# Mutational analysis of a nanobody against a PTS EIIA type-2 domain

The target was a PTS EIIA type-2 domain-containing protein from Geodermatophilaceae, possibly represented by just one domain.

Target sequence: MIGTLTDDLVLVHPAVSDRAALLRLMAEHAHRAGRVHDTFADAVVEREGRFPTGLPTAVPSAIPHTDAGHVVSAGAVVALLAEPVTFVEMGSSDREVAARLVVMLLVQDPDQQVTALGEVIAALQDPALADRLATVEHPGDLVRALRPEGAVGPA

Starting nanobody sequence: EVQLVESGGGLVQPGGSLRLSCAASGRTSSILIMAWFRQAPGQEREFVAGIYVITGNTLYADSVRGRFTNSRDNSKNTLYLQMNSLRAEDTAVYYCAAKYLFLDLDPDDESSYQYWGQGTLVTVSS

Predicted complex (target, then binder):
């Protein structure tokens, strides 16, 4: 995972109506936590429209992100959705992904974050992820479900 | 630290077919886009075909659309380029390239790729 998730950056079953509303809600949490500039929300919504990030993984997901200039400190915001929110499949103009897990990436220096970014991608492709997410009720449960099995968490 | 190794180049007659392979090894989990570029003698390197690794979606240069097929074997971390109906103008060194998530998601932007193979020569000649 990029950085260590805190409960204020983890949303379980947020009340959202569509993709733009979800992205703004997640960006608002990052902004309140001091992780992004006030320009991040508009930037990430606009970028998702131009370069969709939907992934048709076993747990359908998305990895919204934007330019590093909008980020104060590296990290992530994670949302597990009770009802899917439609994203467009990455590299497609029209295929939809009914996303259940959205990982908003706060990228400050992509060259220094390559390892952490690879870990996020690997977690989303883990076939065991769906089983771990099935019992999530609280932010702490979601944090544990996203960590590799047996890991203590990063120091 | 991704290593890319191309293979499958060779001499082929016009109208023939050839399949290139690019094997990726190392820390490949961060790679989201892989592509083929080519460089003919005396020419600038040009985009041929790209693929979004997780989704399998592809983009082709106009000059090869309908003749070349880009594909990937997820189990082997291997990118393939099936080249059909080859022409003399396809003669070039073909390079495999890869980039990770936060660079421009446009597959045809050569400057955004971090990892490159050594190249494999394709010669289309009678």
């Amino acid at each position: 995972m990029i950085g260590t998730l805190t409960d204020d950056l983890v949303l379980v079953h947020p009340a959202v109506s569509d993709r733009a509303a979800l992205l703004r809600l997640m960006a608002e949490h990052a902004h309140r936590a001091g992780r992004v500039h006030d320009t991040f929300a508009d930037a990430v919504v606009e970028r998702e429209g131009r370069f969709p990030t939907g992934l048709p993984t076993a747990v359908p997901s998305a990895i919204p992100h934007t330019d590093a200039g909008h980020v104060v400190s590296a990290g992530a915001v994670v949302a597990l959705l009770a009802e899917p929110v439609t994203f467009v499949e990455m590299g497609s103009s029209d295929r939809e992904v009914a996303a259940r897990l959205v990982v908003m990436l706060l990228v400050q220096d992509p060259d220094q974050q390559v390892t952490a970014l690879g870990e996020v991608i690997a977690a989303l492709q883990d076939p065991a992820l769906a089983d771990r997410l099935a019992t999530v009720e609280h932010p702490g449960d979601l944090v544990r479900a996203l960590r590799p099995e047996g890991a203590v968490g990063p120091a | 630290e991704v290593q890319l190794v191309e293979s499958g180049g060779g001499l082929v007659q016009p109208g023939g077919s050839l399949r290139l392979s690019c094997a990726a090894s190392g820390r490949t989990s961060s790679i989201l886009i892989m592509a083929w570029f080519r460089q003919a003698p005396g020419q600038e390197r040009e985009f041929v075909a790209g693929i979004y690794v997780i989704t399998g979606n592809t983009l082709y240069a106009d000059s090869v659309r309908g003749r070349f097929t880009n594909s990937r074997d997820n189990s082997k971390n291997t990118l393939y380029l099936q080249m059909n109906s080859l022409r003399a103008e396809d003669t070039a060194v073909y390079y495999c390239a890869a980039k990770y998530l936060f660079l421009d998601l446009d597959p045809d932007d050569e400057s955004s790729y971090q990892y490159w193979g050594q190249g494999t020569l394709v010669t289309v000649s009678s």

The site combined target loops with a helical surface. In CDR1, R27 hydrogen-bonded to target T115, and L32 lay against target I121. In CDR2, Y52 covered target M90 and G91, I54 met target L55 and Q125, and T55 and N57 both hydrogen-bonded to the backbone of target M90. N57 also bonded to target E89 and R95. CDR3 reached target F51, H65, P110, D111, V114 and L117.

Residues belong to the binder unless marked as the target's, and numbering is sequential along each chain, without an antibody scheme. All structures and outcomes were computational predictions, and nothing was measured in a laboratory. Each trial was compared with the parent, the best design up to that point.

Trial 1. S29D+I54F left predicted affinity about the same, and neither mutation was kept. D29 lost the serine's faint contact with the target helix. F54 retained target Q125 but exchanged target L55 for I121, while Y100 lost its contacts with target P110 and D111. The gains and losses may have balanced.

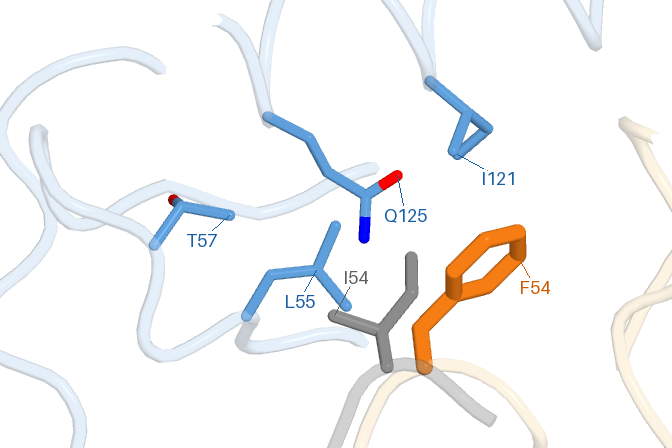
I54F beside target L55, I121 and Q125, with the old side chain gray, the new one orange and target residues blue. Here and below, any dashes link polar atoms that lie close in one sampled model; the text goes by what most predictions agree on, which may be fewer bonds.

Trial 2. With S30T+Y52H+N57T+D104L, predicted affinity fell sharply. The complex could not be modelled reliably, so the new contacts were unknown. S30 and D104 had been peripheral, whereas Y52 and N57 had engaged the target loop around M90, making the CDR2 mutations the likelier cause.

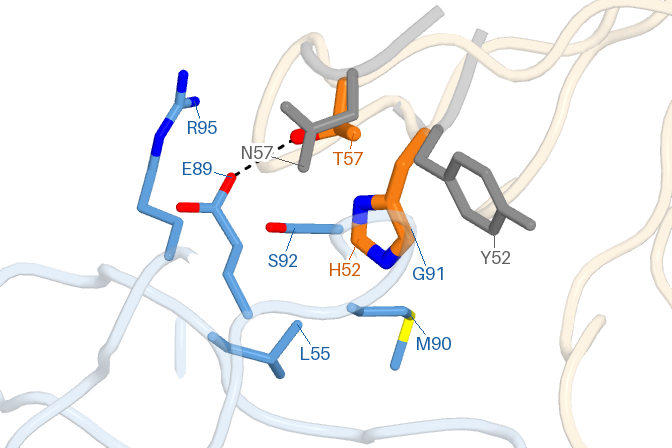
N57T and Y52H with target E89, M90, G91 and R95.

Trial 3. S29V+N57Y lowered predicted affinity. V29 settled against target G118, and Y57 lay over target G91, S92 and R95, but the asparagine's hydrogen bonds disappeared. The added packing apparently did not replace a small amide able both to donate and to accept hydrogen bonds.

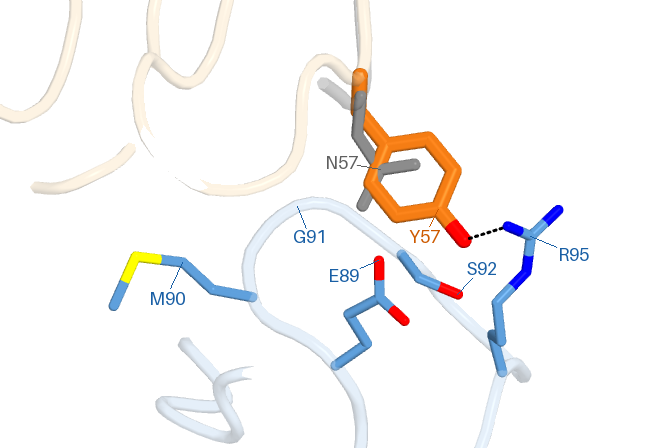
N57Y with target E89, M90, G91, S92 and R95.

Trial 4. L32N+Y52W+I54F raised predicted affinity and became the parent. W52 covered target M90 and G91 as tyrosine had. F54 moved from target L55 and Q125 to I121, which N32 no longer contacted, and Y100 again lost target P110 and D111. The broader indole may have fitted the loop better, although no single mutation could be credited.

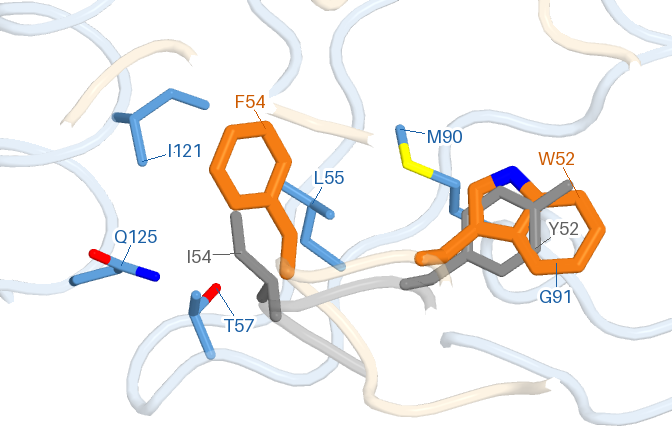
I54F and Y52W with target L55, M90, G91, I121 and Q125.

Trial 5. L101N+L103N caused a large fall in predicted affinity. L101 had rested on target I63 and H65, whereas N101 lay against target P110. Position 103 lost its backbone hydrogen bond to target R47, and F102 left target V107 and P110 for I63 and H65. Replacing both leucines with polar residues probably disrupted the hydrophobic seating of CDR3.

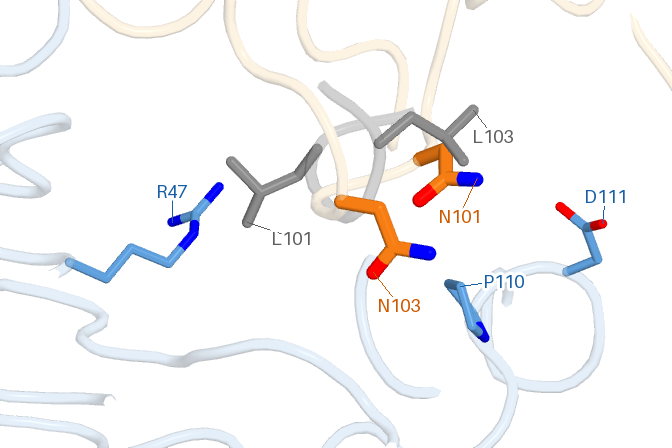
L101N and L103N near target R47, P110 and D111, with the old binder superimposed on the new pose.

Trial 6. After S30Y+T55V+L101F+D104F, predicted affinity fell steeply. Y30 stayed on target V114 and F104 remained peripheral, but V55, lacking a hydroxyl, lost the hydrogen bond to target M90. The binder shifted, with F101 meeting target L117 instead of I63 and H65, and F102 leaving target V107 and P110. Either the missing bond or the added bulk could have been responsible.

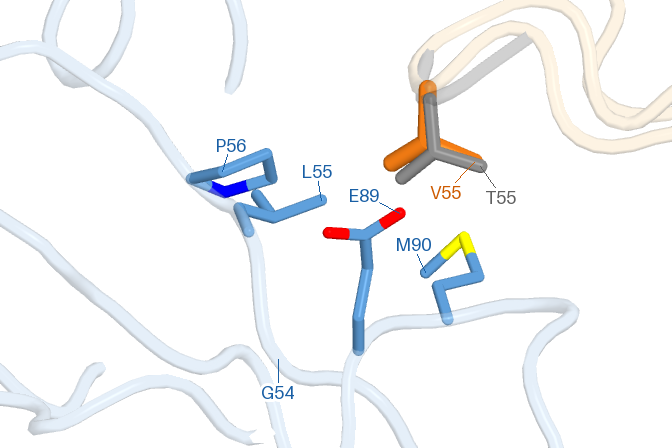
T55V with target P56, E89 and M90.

Trial 7. S29L+N57Y+L101I also lowered predicted affinity greatly. L29 met target G118, and I101 contacted target I63, M90 and I121 while giving up H65. Y57 kept a hydrogen bond to target R95 but lost those to target E89 and M90. As in trial 3, extra nonpolar contact seemed a poor exchange for the asparagine's bonds.

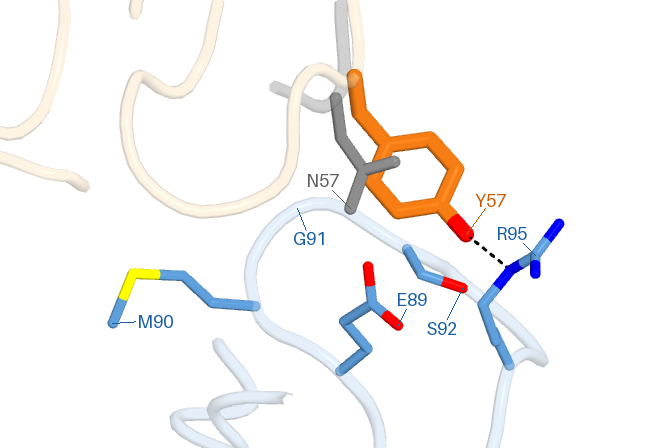
N57Y beside target E89, G91, S92 and R95.

Trial 8. For T55V+Y100R, predicted affinity fell far below the parent's. R100 contacted target V114, as tyrosine had. V55 touched target L55 and M90 but lost target E89 and the bond to the M90 backbone. Because valine nearly matches threonine in shape, the missing hydroxyl, shared with trial 6, was a plausible cause.

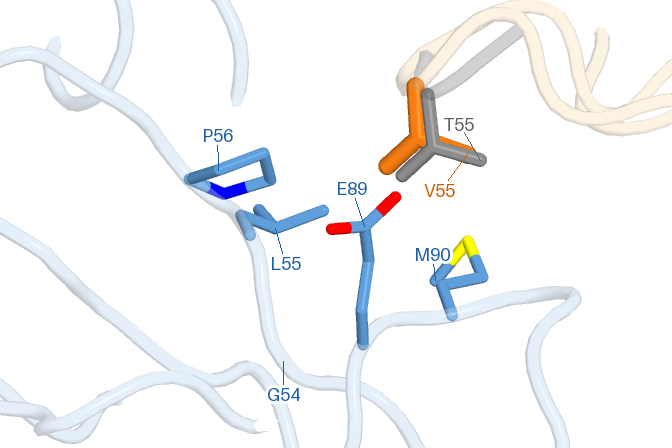
T55V with target L55, E89 and M90.

Trial 9. R27Q+F102I made little difference to predicted affinity and was not retained. Q27 only grazed target V114, on which arginine had rested. I102 kept target V107 and P110 and exchanged L117 for H65, while binder L105 gained target R47. Position 102 appeared to tolerate an aliphatic replacement for its ring.

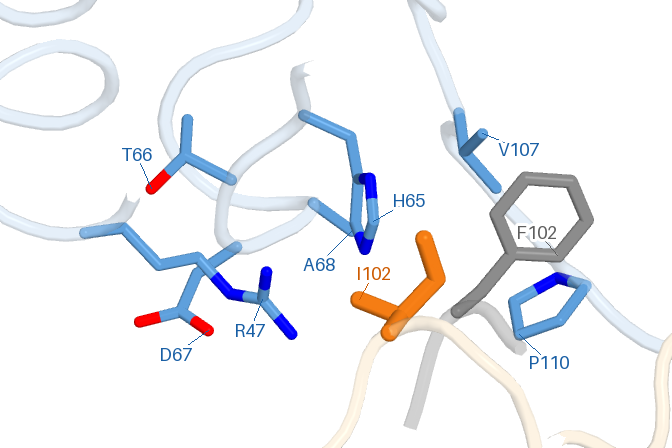
F102I with target H65, V107 and P110.

Trial 10. With N32L+W52F+L103P, predicted affinity held roughly level, and the parent stayed. L32 made only faint contacts, and F52 still covered target M90 and G91. P103 preserved the backbone hydrogen bond to target R47, consistent with a bond through the carbonyl, which proline retains. Nearby contacts rearranged, with F54 gaining target Q125 and L101 losing target I63.

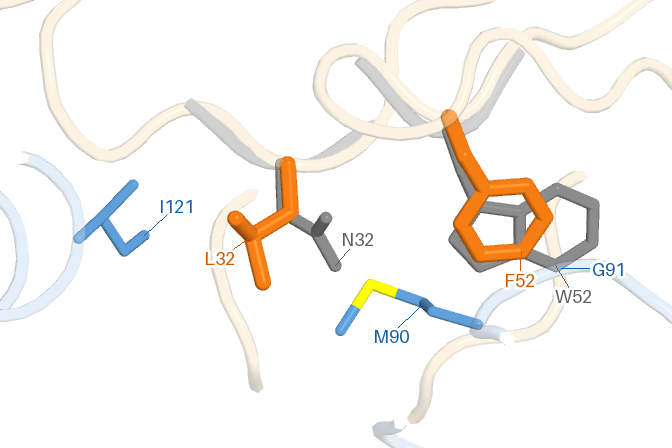
W52F and N32L with target M90, G91 and I121.

Trial 11. N57D+L101Y+D104Q sharply reduced predicted affinity. No dependable structure emerged. Aspartate at position 57 would remove the amide donor and put a negative charge near target E89, while tyrosine at 101 might bury a hydroxyl near target I63. Both explanations remained conjectural.

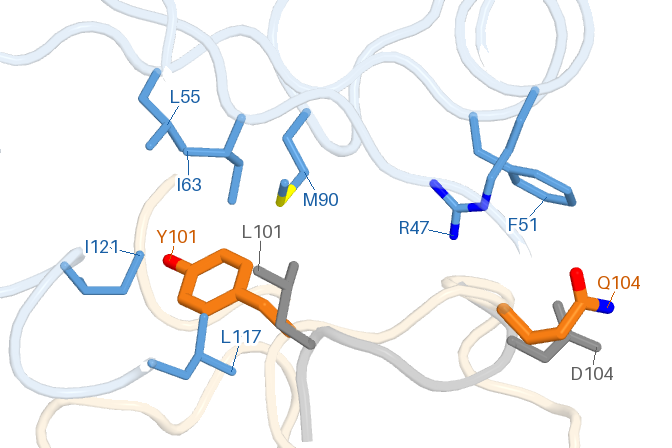
L101Y and D104Q with target R47, F51, I63 and L117.

Trial 12. With L101F+L105G, predicted affinity rose, and both mutations were carried forward. F101 kept target I63 and H65, added target L105, L117 and I121, and formed a backbone hydrogen bond to target H65. Binder G105 largely released target F51. Elsewhere, S30 bonded to the backbone of target V114 and G118, and F54 gained target L55. The ring appeared to fill a hydrophobic pocket more completely than leucine. It had not done so in trial 6, so the fit probably depended on context, perhaps an intact T55 or the flexibility of glycine.

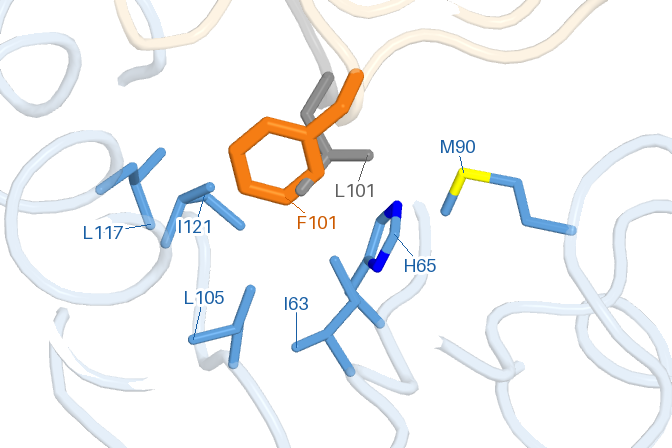
L101F among target I63, H65, L105, L117 and I121.

Trial 13. S29D+N32S+Y100R+L103I produced a further rise in predicted affinity and became the parent. D29 sat more closely on target G118, and R100 kept target V114. S32 and I103 made no persistent contact, and S30 lost its hydrogen bonds to the target. These contacts did not explain the gain, but the tolerance of Y100R here pointed further toward T55V as the liability in trial 8.

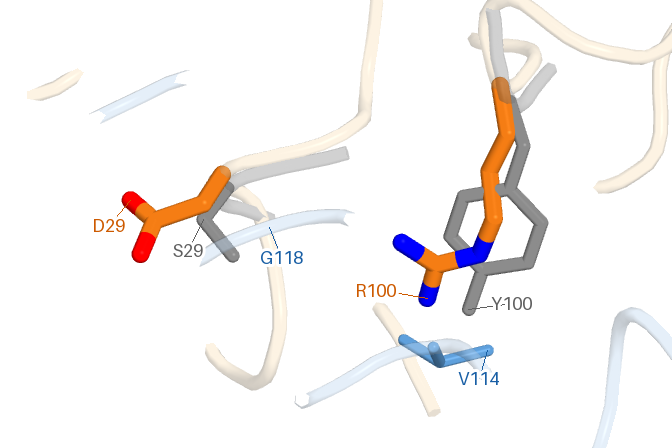
S29D and Y100R with target V114 and G118.

Trial 14. D29S+F54V+N57R+S111V brought a steep fall in predicted affinity. The binder could not be placed with confidence. Arginine would replace the compact N57 amide with a long, positive side chain near target R95, and valine would probably cover less of target L55, M90 and I121 than F54 had. D29 had touched only target G118, and binder S111 had made no stable contact.

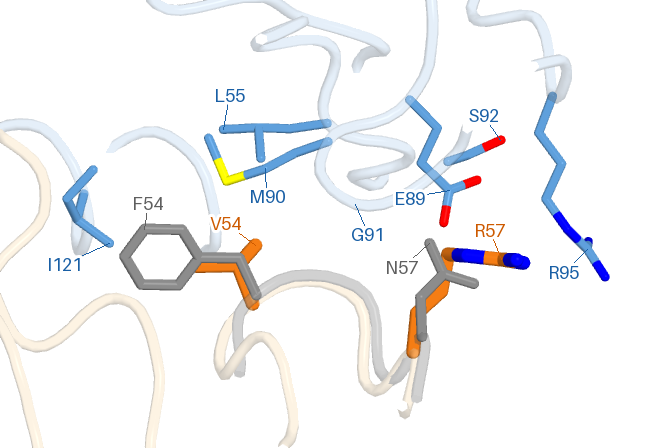
N57R and F54V with target L55, E89, M90, R95 and I121.

Trial 15. With N57L+F101M, predicted affinity again fell sharply, and no reliable complex was obtained. Leucine could not reproduce the side-chain hydrogen bonds of N57, and flexible methionine may have filled the pocket around target I63 and L117 less well than a ring. The two effects could not be separated.

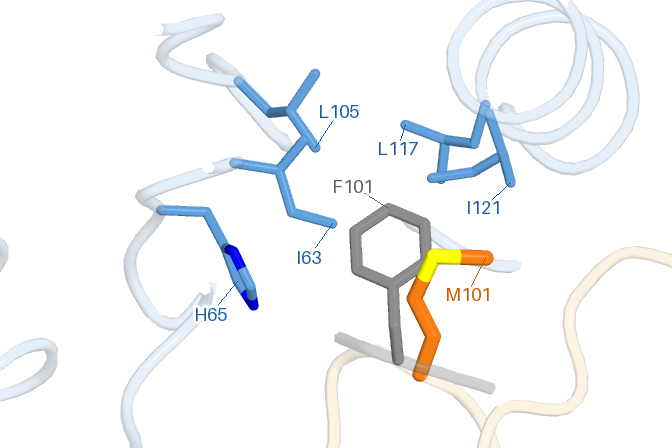
F101M with target I63, H65, L105, L117 and I121.

Trial 16. S32N+I103L, which reversed part of trial 13, lowered predicted affinity. N32 brushed target M90 and L103 brushed target R47, where the parent's residues had made no lasting contact. The result suggested that S32, I103 or both were useful, though the contacts did not show why.

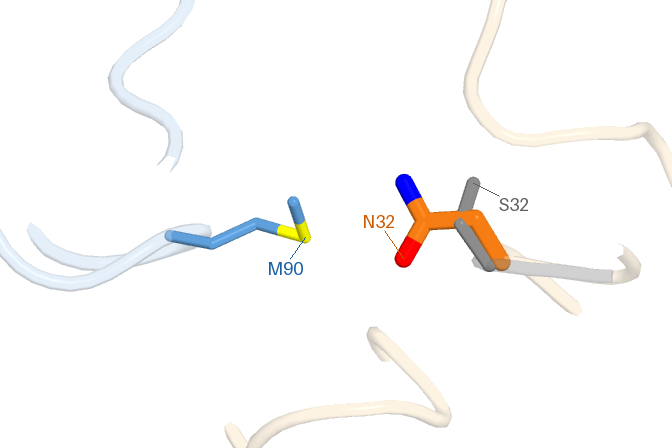
S32N beside target M90.

The best design was that of trial 13, with a confidently modelled interface and predicted affinity far above the starting nanobody's. It carried S29D+L32S+Y52W+I54F+Y100R+L101F+L103I+L105G.

Final sequence: EVQLVESGGGLVQPGGSLRLSCAASGRTDSISIMAWFRQAPGQEREFVAGIWVFTGNTLYADSVRGRFTNSRDNSKNTLYLQMNSLRAEDTAVYYCAAKRFFIDGDPDDESSYQYWGQGTLVTVSS

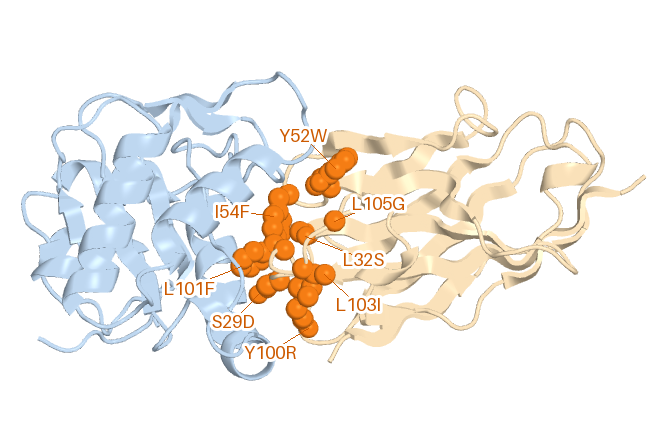
The whole final complex, with the target pale blue, the binder pale orange and side chains that differ from the start as orange spheres.

Overall, the predictions favored small polar residues against the target loop around M90: T55 to bond to its backbone, and N57 to bond to that backbone and to target E89 and R95. Every trial replacing either lowered predicted affinity, although other mutations were always present. Beside these, the predictions favored an aromatic residue at 52 over target M90 and G91, a large hydrophobe at 54 against target L55 and I121, and phenylalanine at 101 in the pocket formed by target I63, H65, L105, L117 and I121. A hydrophobe at 102 covered target P110, and D104 formed a salt bridge with target R47 despite lying near the like-charged target D67. The changes to avoid, according to the predictions, were trading CDR2 hydrogen bonds for bulk, placing a charge at 57, and making positions 101 and 103 polar together.